# Side-chain swaps in a minibinder directed at the thioesterase YigI

The target was the bacterial medium/long-chain acyl-CoA thioesterase YigI: MVAANQAATGLPGFLGADFTEFGPGRLVARMPVRDDMLTLFGNIHGGVMAALVDHVLGCVLYPLMRRGQWAATTEFKLNYLAPVSGGDLVAESTVLAMTKRTAVVRVEVTNEGHLACVAQGTLLVVEPQPKA

The starting design was a 64-residue minibinder: MVSEEKIKEKAKEILSNLGYPAQQESMLKLLVKSIKDVLNGEDEKYGVSKEQVQRFKENIKDLQ

Predicted complex (target, then binder):
Amino acid sequence: MVAANQAATGLPGFLGADFTEFGPGRLVARMPVRDDMLTLFGNIHGGVMAALVDHVLGCVLYPLMRRGQWAATTEFKLNYLAPVSGGDLVAESTVLAMTKRTAVVRVEVTNEGHLACVAQGTLLVVEPQPKA
Amino acid sequence: MVSEEKIKEKAKEILSNLGYPAQQESMLKLLVKSIKDVLNGEDEKYGVSKEQVQRFKENIKDLQ
């Protein structure tokens, strides 16, 4: 029986990324590295790292927004700092600054206590449409 | 006094805006905890600016 990912939906469920902190402008997620995330060389695929980063970057803003607003990521950049071949990834997403219409978010990803990736991105705060 | 039920309803609202289903119990627990922390003045642990805490407070002010 495949129960581990059936309670979760979308890419976060597929990745197995679980939040361990979720507060005002701060989000921490944990993701175990699975063998099927690795390249043929035994290191995590950069795209999997980017998916984790994109998810935590996009979610962190929601407690700070009003009902009906949403966050649209316009860009992010990341730097891969160390190889990852197993264990857990811990991604820490923090809102660095927020204006009325934008937010700048930093993400730091550690692997077993070692810095593996850093990232920064910009989100647009989108207002609700005036009509249906 | 802000009721537990109202705090839970606000947490569900935030999850819904994210597109997460309400059955994501662990995320609901985390949001309930952070709302309680802010209402109890224990927000310093999140390491975020006072402006961001104030935005969060505005989002939960209808609980009072």

The site on YigI combined a strand and turn, from Phe19 to Gly25, with a helical surface bearing His55, Cys59, Tyr62, Pro63 and Leu64. The binder's second helix lay along the strand. Its first helix and the following loop covered much of the helical surface, while its fourth helix reached target Pro63 to Met65, Val95 and Met98.

All structures and effects on binding were computed rather than measured, each outcome reflecting a structure prediction model's assessment of the interface. Every trial was compared with the parent sequence, meaning the best design up to that point.

## Trial 1: I14W, E51M and N59W

Binder Ile14 rested on target Tyr62 and Pro63, Glu51 grazed Met98, and Asn59 hydrogen-bonded to the backbone from Pro63 to Met65. With these swaps, predicted binding was far weaker, and the binder could not be placed reliably. Two tryptophans may have been too bulky for the surface around target Pro63.

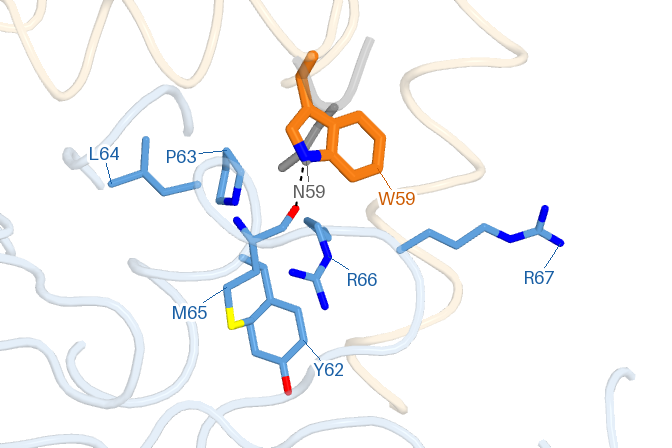
N59W near target Pro63 to Met65, with the old side chain in gray, the new one in orange and target residues in blue. Here and below, any dashes link polar atoms that lie close in one sampled model; only those that persist from model to model count as bonds in the text.

## Trial 2: L18W, S34F and Y46W

Binder Leu18 touched target Phe22, Cys59 and Tyr62, Ser34 hydrogen-bonded to the Phe22 backbone, and Tyr46 covered Gly23 and Pro24. The variant ranked far worse. No dependable complex emerged, possibly because enlarging all three side chains prevented a close approach.

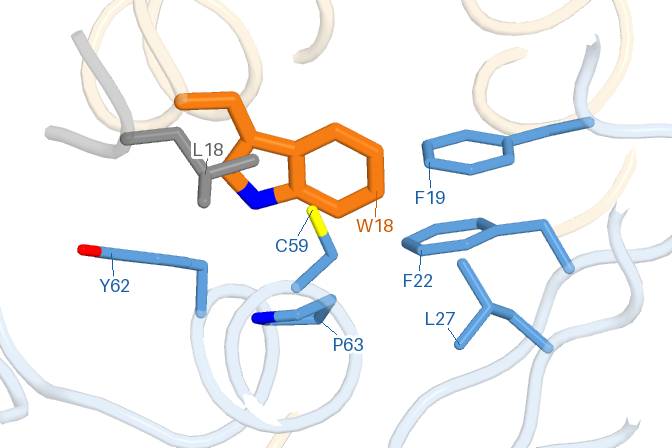
L18W beside target Phe22, Cys59 and Tyr62.

## Trial 3: Y20W, S34F and V48H

Binder Tyr20 lay against target Pro12 and hydrogen-bonded to His55, Ser34 bonded to the Phe22 backbone, and Val48 met Pro24 and Gly25. The calculation disfavored this combination.

Trp20 and Phe34 lost those hydrogen bonds, and the binder shifted. Phe34 and His48 both settled on target Gly23 and Pro24, with His48 bonding to the backbone. Fitting two rings at this turn may have displaced the binder.

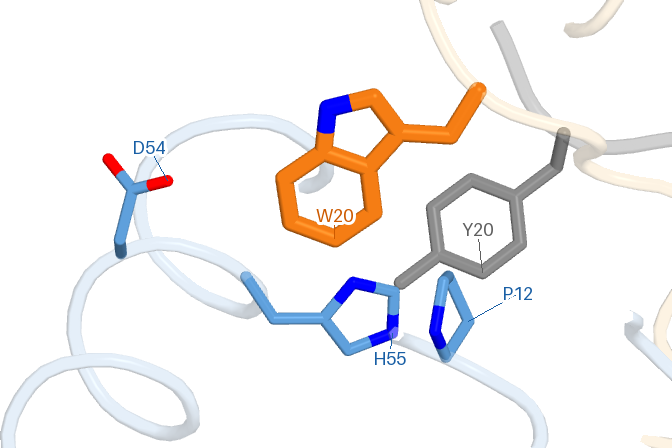
Y20W near target Pro12 and His55, with the old binder laid onto the new pose.

## Trial 4: N17M, S34Y and N59D

Binder Asn17 leaned on target Tyr62, while Ser34 and Asn59 bonded to the target backbone. The variant was predicted to bind far worse, and its placement was uncertain. Aspartate cannot donate hydrogen bonds to backbone carbonyls, and tyrosine needs much more room than serine, so either swap could have contributed.

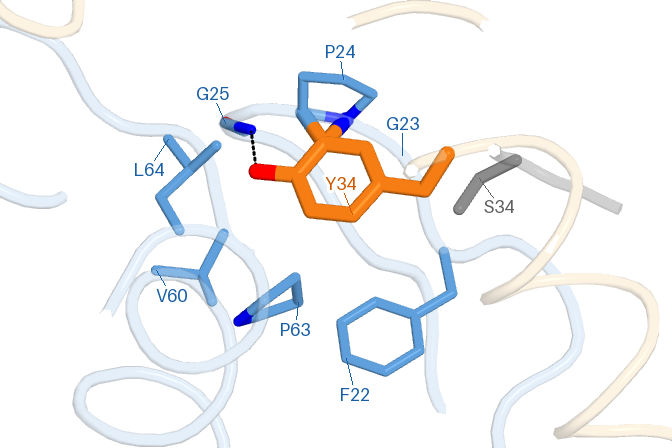
S34Y beside target Phe22, Gly23 and Pro24.

## Trial 5: V48M and E51M

Binder Val48 sat on target Pro24 and Gly25, whereas Glu51 scarcely reached Met98. The two methionines were expected to reduce affinity. Met48 retained only target Pro24, Met51 found no lasting partner, and binder Arg55 lost its bond to the Met98 backbone. Compact valine may have seated the neighboring helix better.

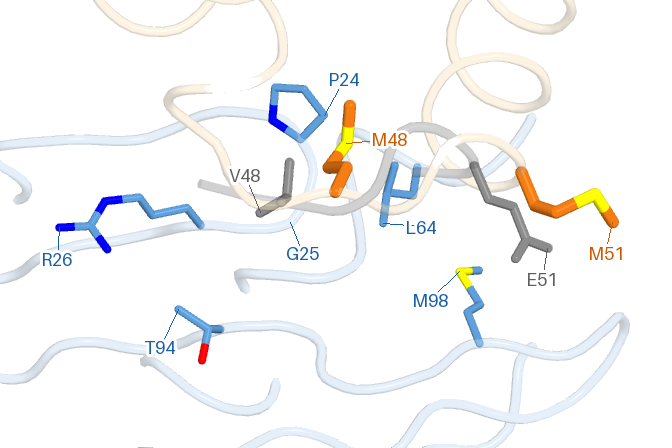
V48M and E51M with target Pro24, Gly25 and Met98.

## Trial 6: N17Y, Y20F and L30Y

Binder Asn17 contacted target Tyr62, Tyr20 met Pro12 and His55, and Leu30 spanned Phe19 to Phe22. Predicted binding was essentially unchanged, and the parent sequence was retained.

Binder Tyr17 additionally reached target Arg67, Phe20 lay on His55 and Cys59 without a hydrogen bond, and Tyr30 preserved the strand contacts. The strand apparently had room for a ring, although gains and losses may have cancelled.

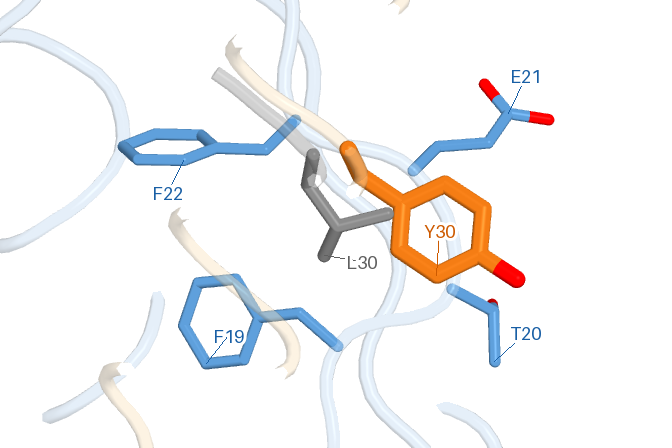
L30Y along target Phe19 to Phe22.

## Trial 7: S34F, F56L and N59Y

Binder Phe56 bridged target Pro24 and Pro63, while Ser34 and Asn59 supplied hydrogen bonds to the target backbone. The calculation strongly disfavored their replacement and gave no trustworthy arrangement. Exchanging both small polar groups for rings while shrinking the bridge may have spoiled the fit.

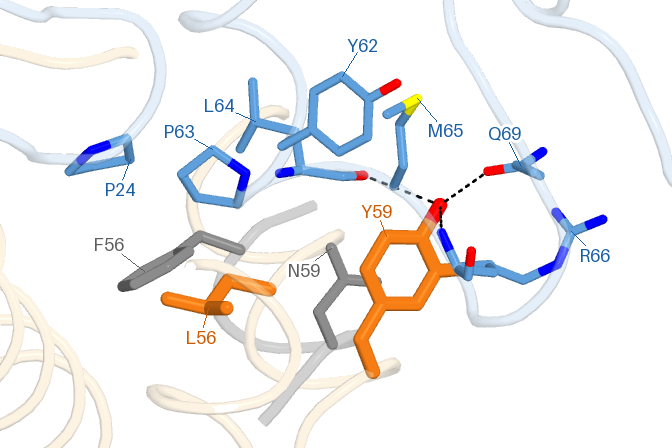
N59Y and F56L near target Pro24, Pro63 and Met65.

## Trial 8: V38L and F56E

Binder Val38 only brushed target Pro24, one of the two prolines under Phe56. This pair of swaps ranked far worse, leaving no reliable pose to inspect. A plausible cause was the cost of placing charged glutamate against nonpolar proline rings, though that swap was not tested alone.

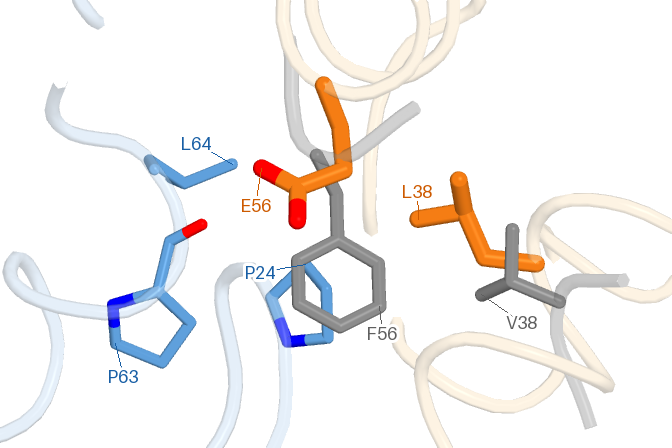
F56E and V38L near target Pro24, Pro63 and Leu64.

## Trial 9: G19P, Q23E and Q52N

Binder Gly19 and Gln23 had no persistent target contacts, and Gln52 lay against target Leu64 and Val95. The variant was predicted to bind far better and became the parent sequence.

Asn52 kept both contacts and added a hydrogen bond to the Val95 backbone, suggesting that the shorter amide was better placed. Binder Pro19 and Glu23 merely skimmed target Tyr62 and Ala8, respectively, although proline may have stiffened its loop. Binder Tyr20 gained contact with Cys59 but lost its hydrogen bond to His55. No single swap could be credited.

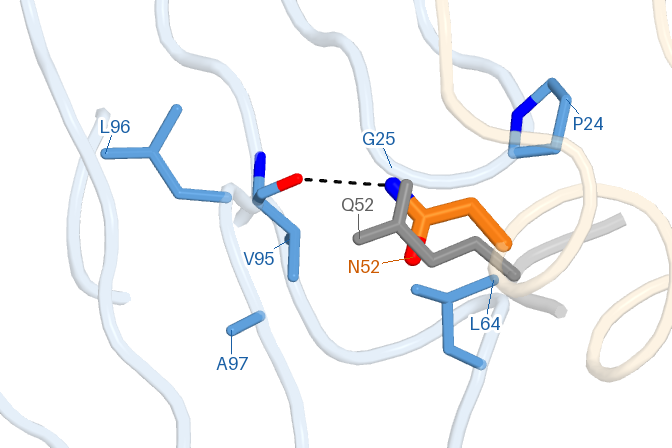
Q52N beside target Leu64 and Val95.

## Trial 10: M27F, N52Q and N59I

Binder Met27 touched target Phe19, Asn52 bonded to the Val95 backbone, and Asn59 to that of Pro63 and Met65. Predicted binding was weaker after the swaps. Phe27 still met Phe19, and Gln52 and Ile59 remained against the target, but without the backbone hydrogen bonds. Their loss was a likely reason.

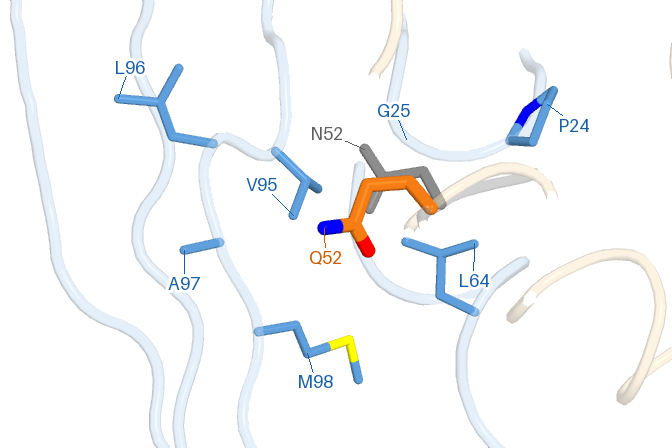
N52Q beside target Leu64 and Val95.

## Trial 11: N17Q, L18Y and N59I

Binder Asn17 and Leu18 shared target Tyr62, Leu18 also reached Phe22 and Cys59, and Asn59 bonded to the target backbone. The variant ranked about the same and was not carried forward.

Gln17 made only glancing contacts, Tyr18 kept target Cys59 and Tyr62, and Ile59 rested on Leu64 and Met65. New packing by binder Leu15 and Glu23 may have offset the lost bonds, so Asn59 appeared replaceable in this setting.

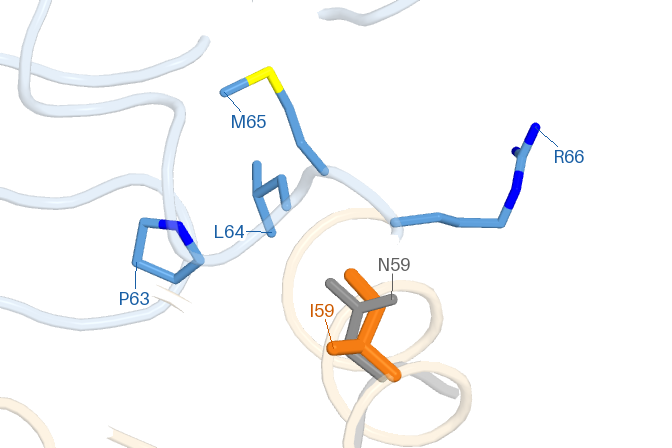
N59I beside target Pro63 to Arg66.

## Trial 12: V38M, F56I and N59Y

Binder Val38 lay at the edge of target Pro24, Phe56 spanned Pro24 and Pro63, and Asn59 bonded to Pro63 and Met65. These swaps were expected to reduce affinity greatly.

Met38 and Ile56 both met target Pro24, and Tyr59 bonded to the Leu64 backbone. However, Ile56 missed Pro63, and binder Tyr46 and Val48 came away from Pro24. The new contacts apparently could not replace the original cluster around this proline.

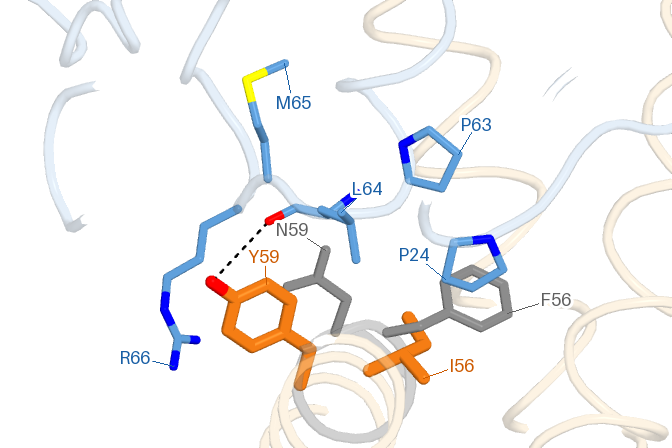
N59Y and F56I with target Pro24, Pro63 and Leu64.

## Trial 13: Y20S, V38Y and N52M

Binder Tyr20 covered target Pro12, His55 and Cys59, Val38 grazed Pro24, and Asn52 bonded to the Val95 backbone. Predicted binding was much weaker.

Ser20 hardly reached the target, and Met52 exchanged the hydrogen bond for broader packing. Binder Tyr38 contacted target Pro24 while Tyr46 and Val48 lost it. As in the preceding trial, a larger residue 38 may have crowded them out.

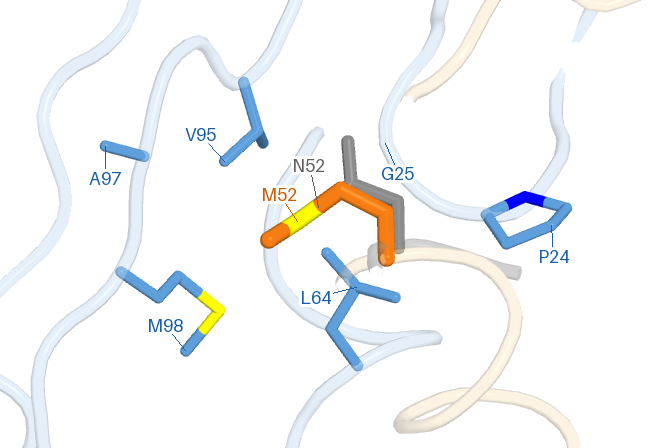
N52M among target Leu64, Val95, Ala97 and Met98.

## Trial 14: S16E and L18V

Binder Ser16 had no regular target partner, whereas Leu18 touched target Phe22, Cys59 and Tyr62. The calculation favored the pair, and both swaps entered the parent sequence.

Glu16 formed a salt bridge with target Arg67. Val18 retained only Tyr62, but binder Leu15 reached Phe22, and Asn17 hydrogen-bonded to target Tyr62 and Gln69. Charge pairing and a resettled loop probably outweighed the lost packing.

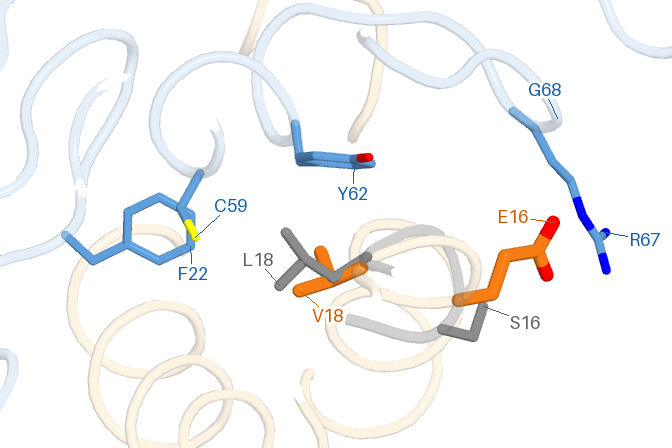
L18V and S16E with target Phe22, Tyr62 and Arg67.

## Trial 15: E13D and E23D

By this stage, binder Glu13 formed a salt bridge with target Arg67, and Glu23 lay on Phe19 and hydrogen-bonded to His55. The variant with shortened acids ranked worse. Asp13 kept the bridge, but Asp23 lost its contacts and sat near target Asp18. Shorter reach and repulsion between like charges made position 23 the likelier cause.

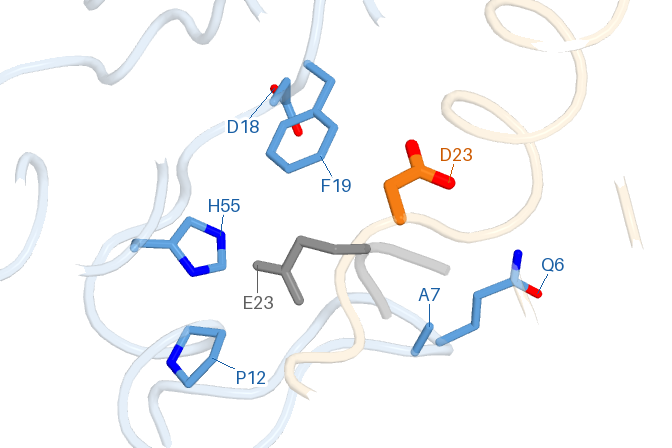
E23D near target Asp18, Phe19 and His55.

## Trial 16: I14R, L30Q and F56L

Binder Ile14 contacted target Tyr62, Leu30 lay along the strand, and Phe56 joined Pro24 and Pro63. The resulting design was predicted to bind worse.

Arg14 moved to target Pro63 and the Met65 backbone. Gln30 and Leu56 kept the old partners, yet binder Leu31 lost Phe22 and Tyr46 lost Pro24. More polar or smaller side chains may have covered this hydrophobic surface less effectively.

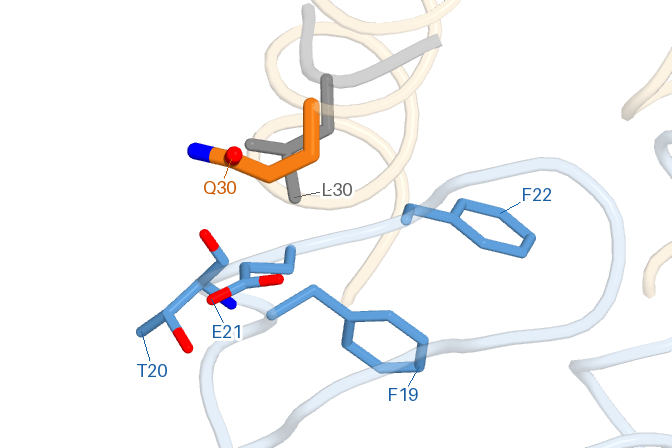
L30Q along target Phe19 to Phe22.

## Trial 17: E16N, Y20H and A22S

Binder Glu16 paired with target Arg67, Tyr20 covered Pro12, His55 and Cys59, and Ala22 brushed Ala7. The calculation disfavored these swaps. Although Ser22 gained contact with target Ala8, neutral Asn16 lost the salt bridge and His20 no longer reached Pro12. Both losses probably contributed.

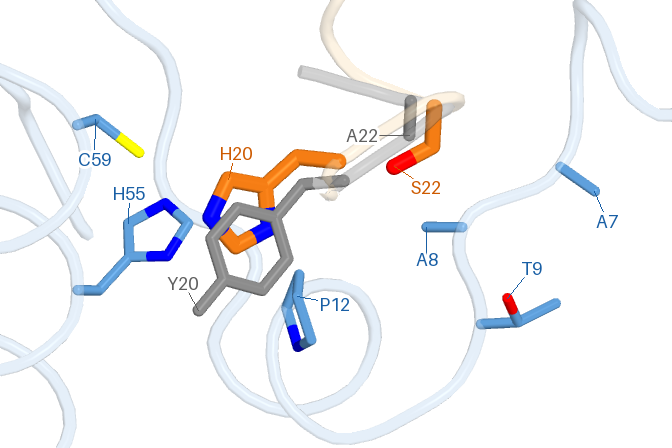
Y20H and A22S with target Ala8, Pro12, His55 and Cys59.

## Trial 18: A22K, S26K and L28V

Binder Ala22 and Ser26 made slight contact with target Ala7 and Phe19, respectively, and Leu28 had no stable contact. The swaps were expected to enhance affinity, and all were kept.

Lys26 formed a salt bridge with target Asp18, lay against Phe19 and bonded to its backbone. Lys22 only grazed target Ala8, and Val28 stayed off the interface. Lys26, with its long nonpolar stem and charged tip, was thus the likeliest contributor, though it was not tested alone.

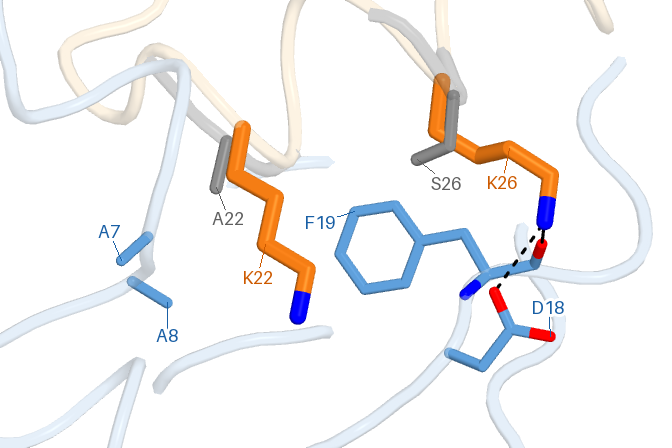
S26K and A22K near target Ala8, Asp18 and Phe19.

## The final design and the preferences of YigI

The best design came from trial 18 and carried S16E, L18V, G19P, A22K, Q23E, S26K, L28V and Q52N. It was predicted to bind far better than the starting design, and its interface was modelled with confidence.

Its sequence was: MVSEEKIKEKAKEILENVPYPKEQEKMVKLLVKSIKDVLNGEDEKYGVSKENVQRFKENIKDLQ

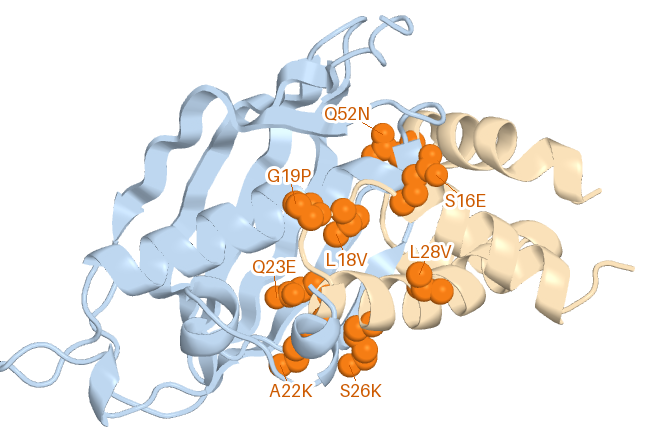
The whole final complex, with the target in pale blue, the binder in pale orange and side chains differing from the start as orange spheres.

The predictions favored a hydrophobic center. Binder Ile14, Leu15 and Val18 covered target Tyr62, while Met27, Leu30 and Leu31 gathered around target Phe22. Binder Tyr46, Val48 and Phe56 enclosed target Pro24, with the Phe56 ring extending to Pro63. An aromatic residue at binder position 20 suited target His55 and Cys59.

Around this center, they favored polar groups of suitable length and charge. These were binder glutamates at 13 and 16 for target Arg67, glutamate at 23 for His55, and lysine at 26 for Asp18. The binder's small Ser34, Asn52 and Asn59 hydrogen-bonded to exposed target backbone.

The predictions argued against rings at binder positions 34 and 59, larger residues at 38, and replacement of Val48, Asn52 or Phe56. They also disfavored smaller side chains at 20 and aspartate at 23. Because every trial combined swaps, these preferences for single positions remained inferences.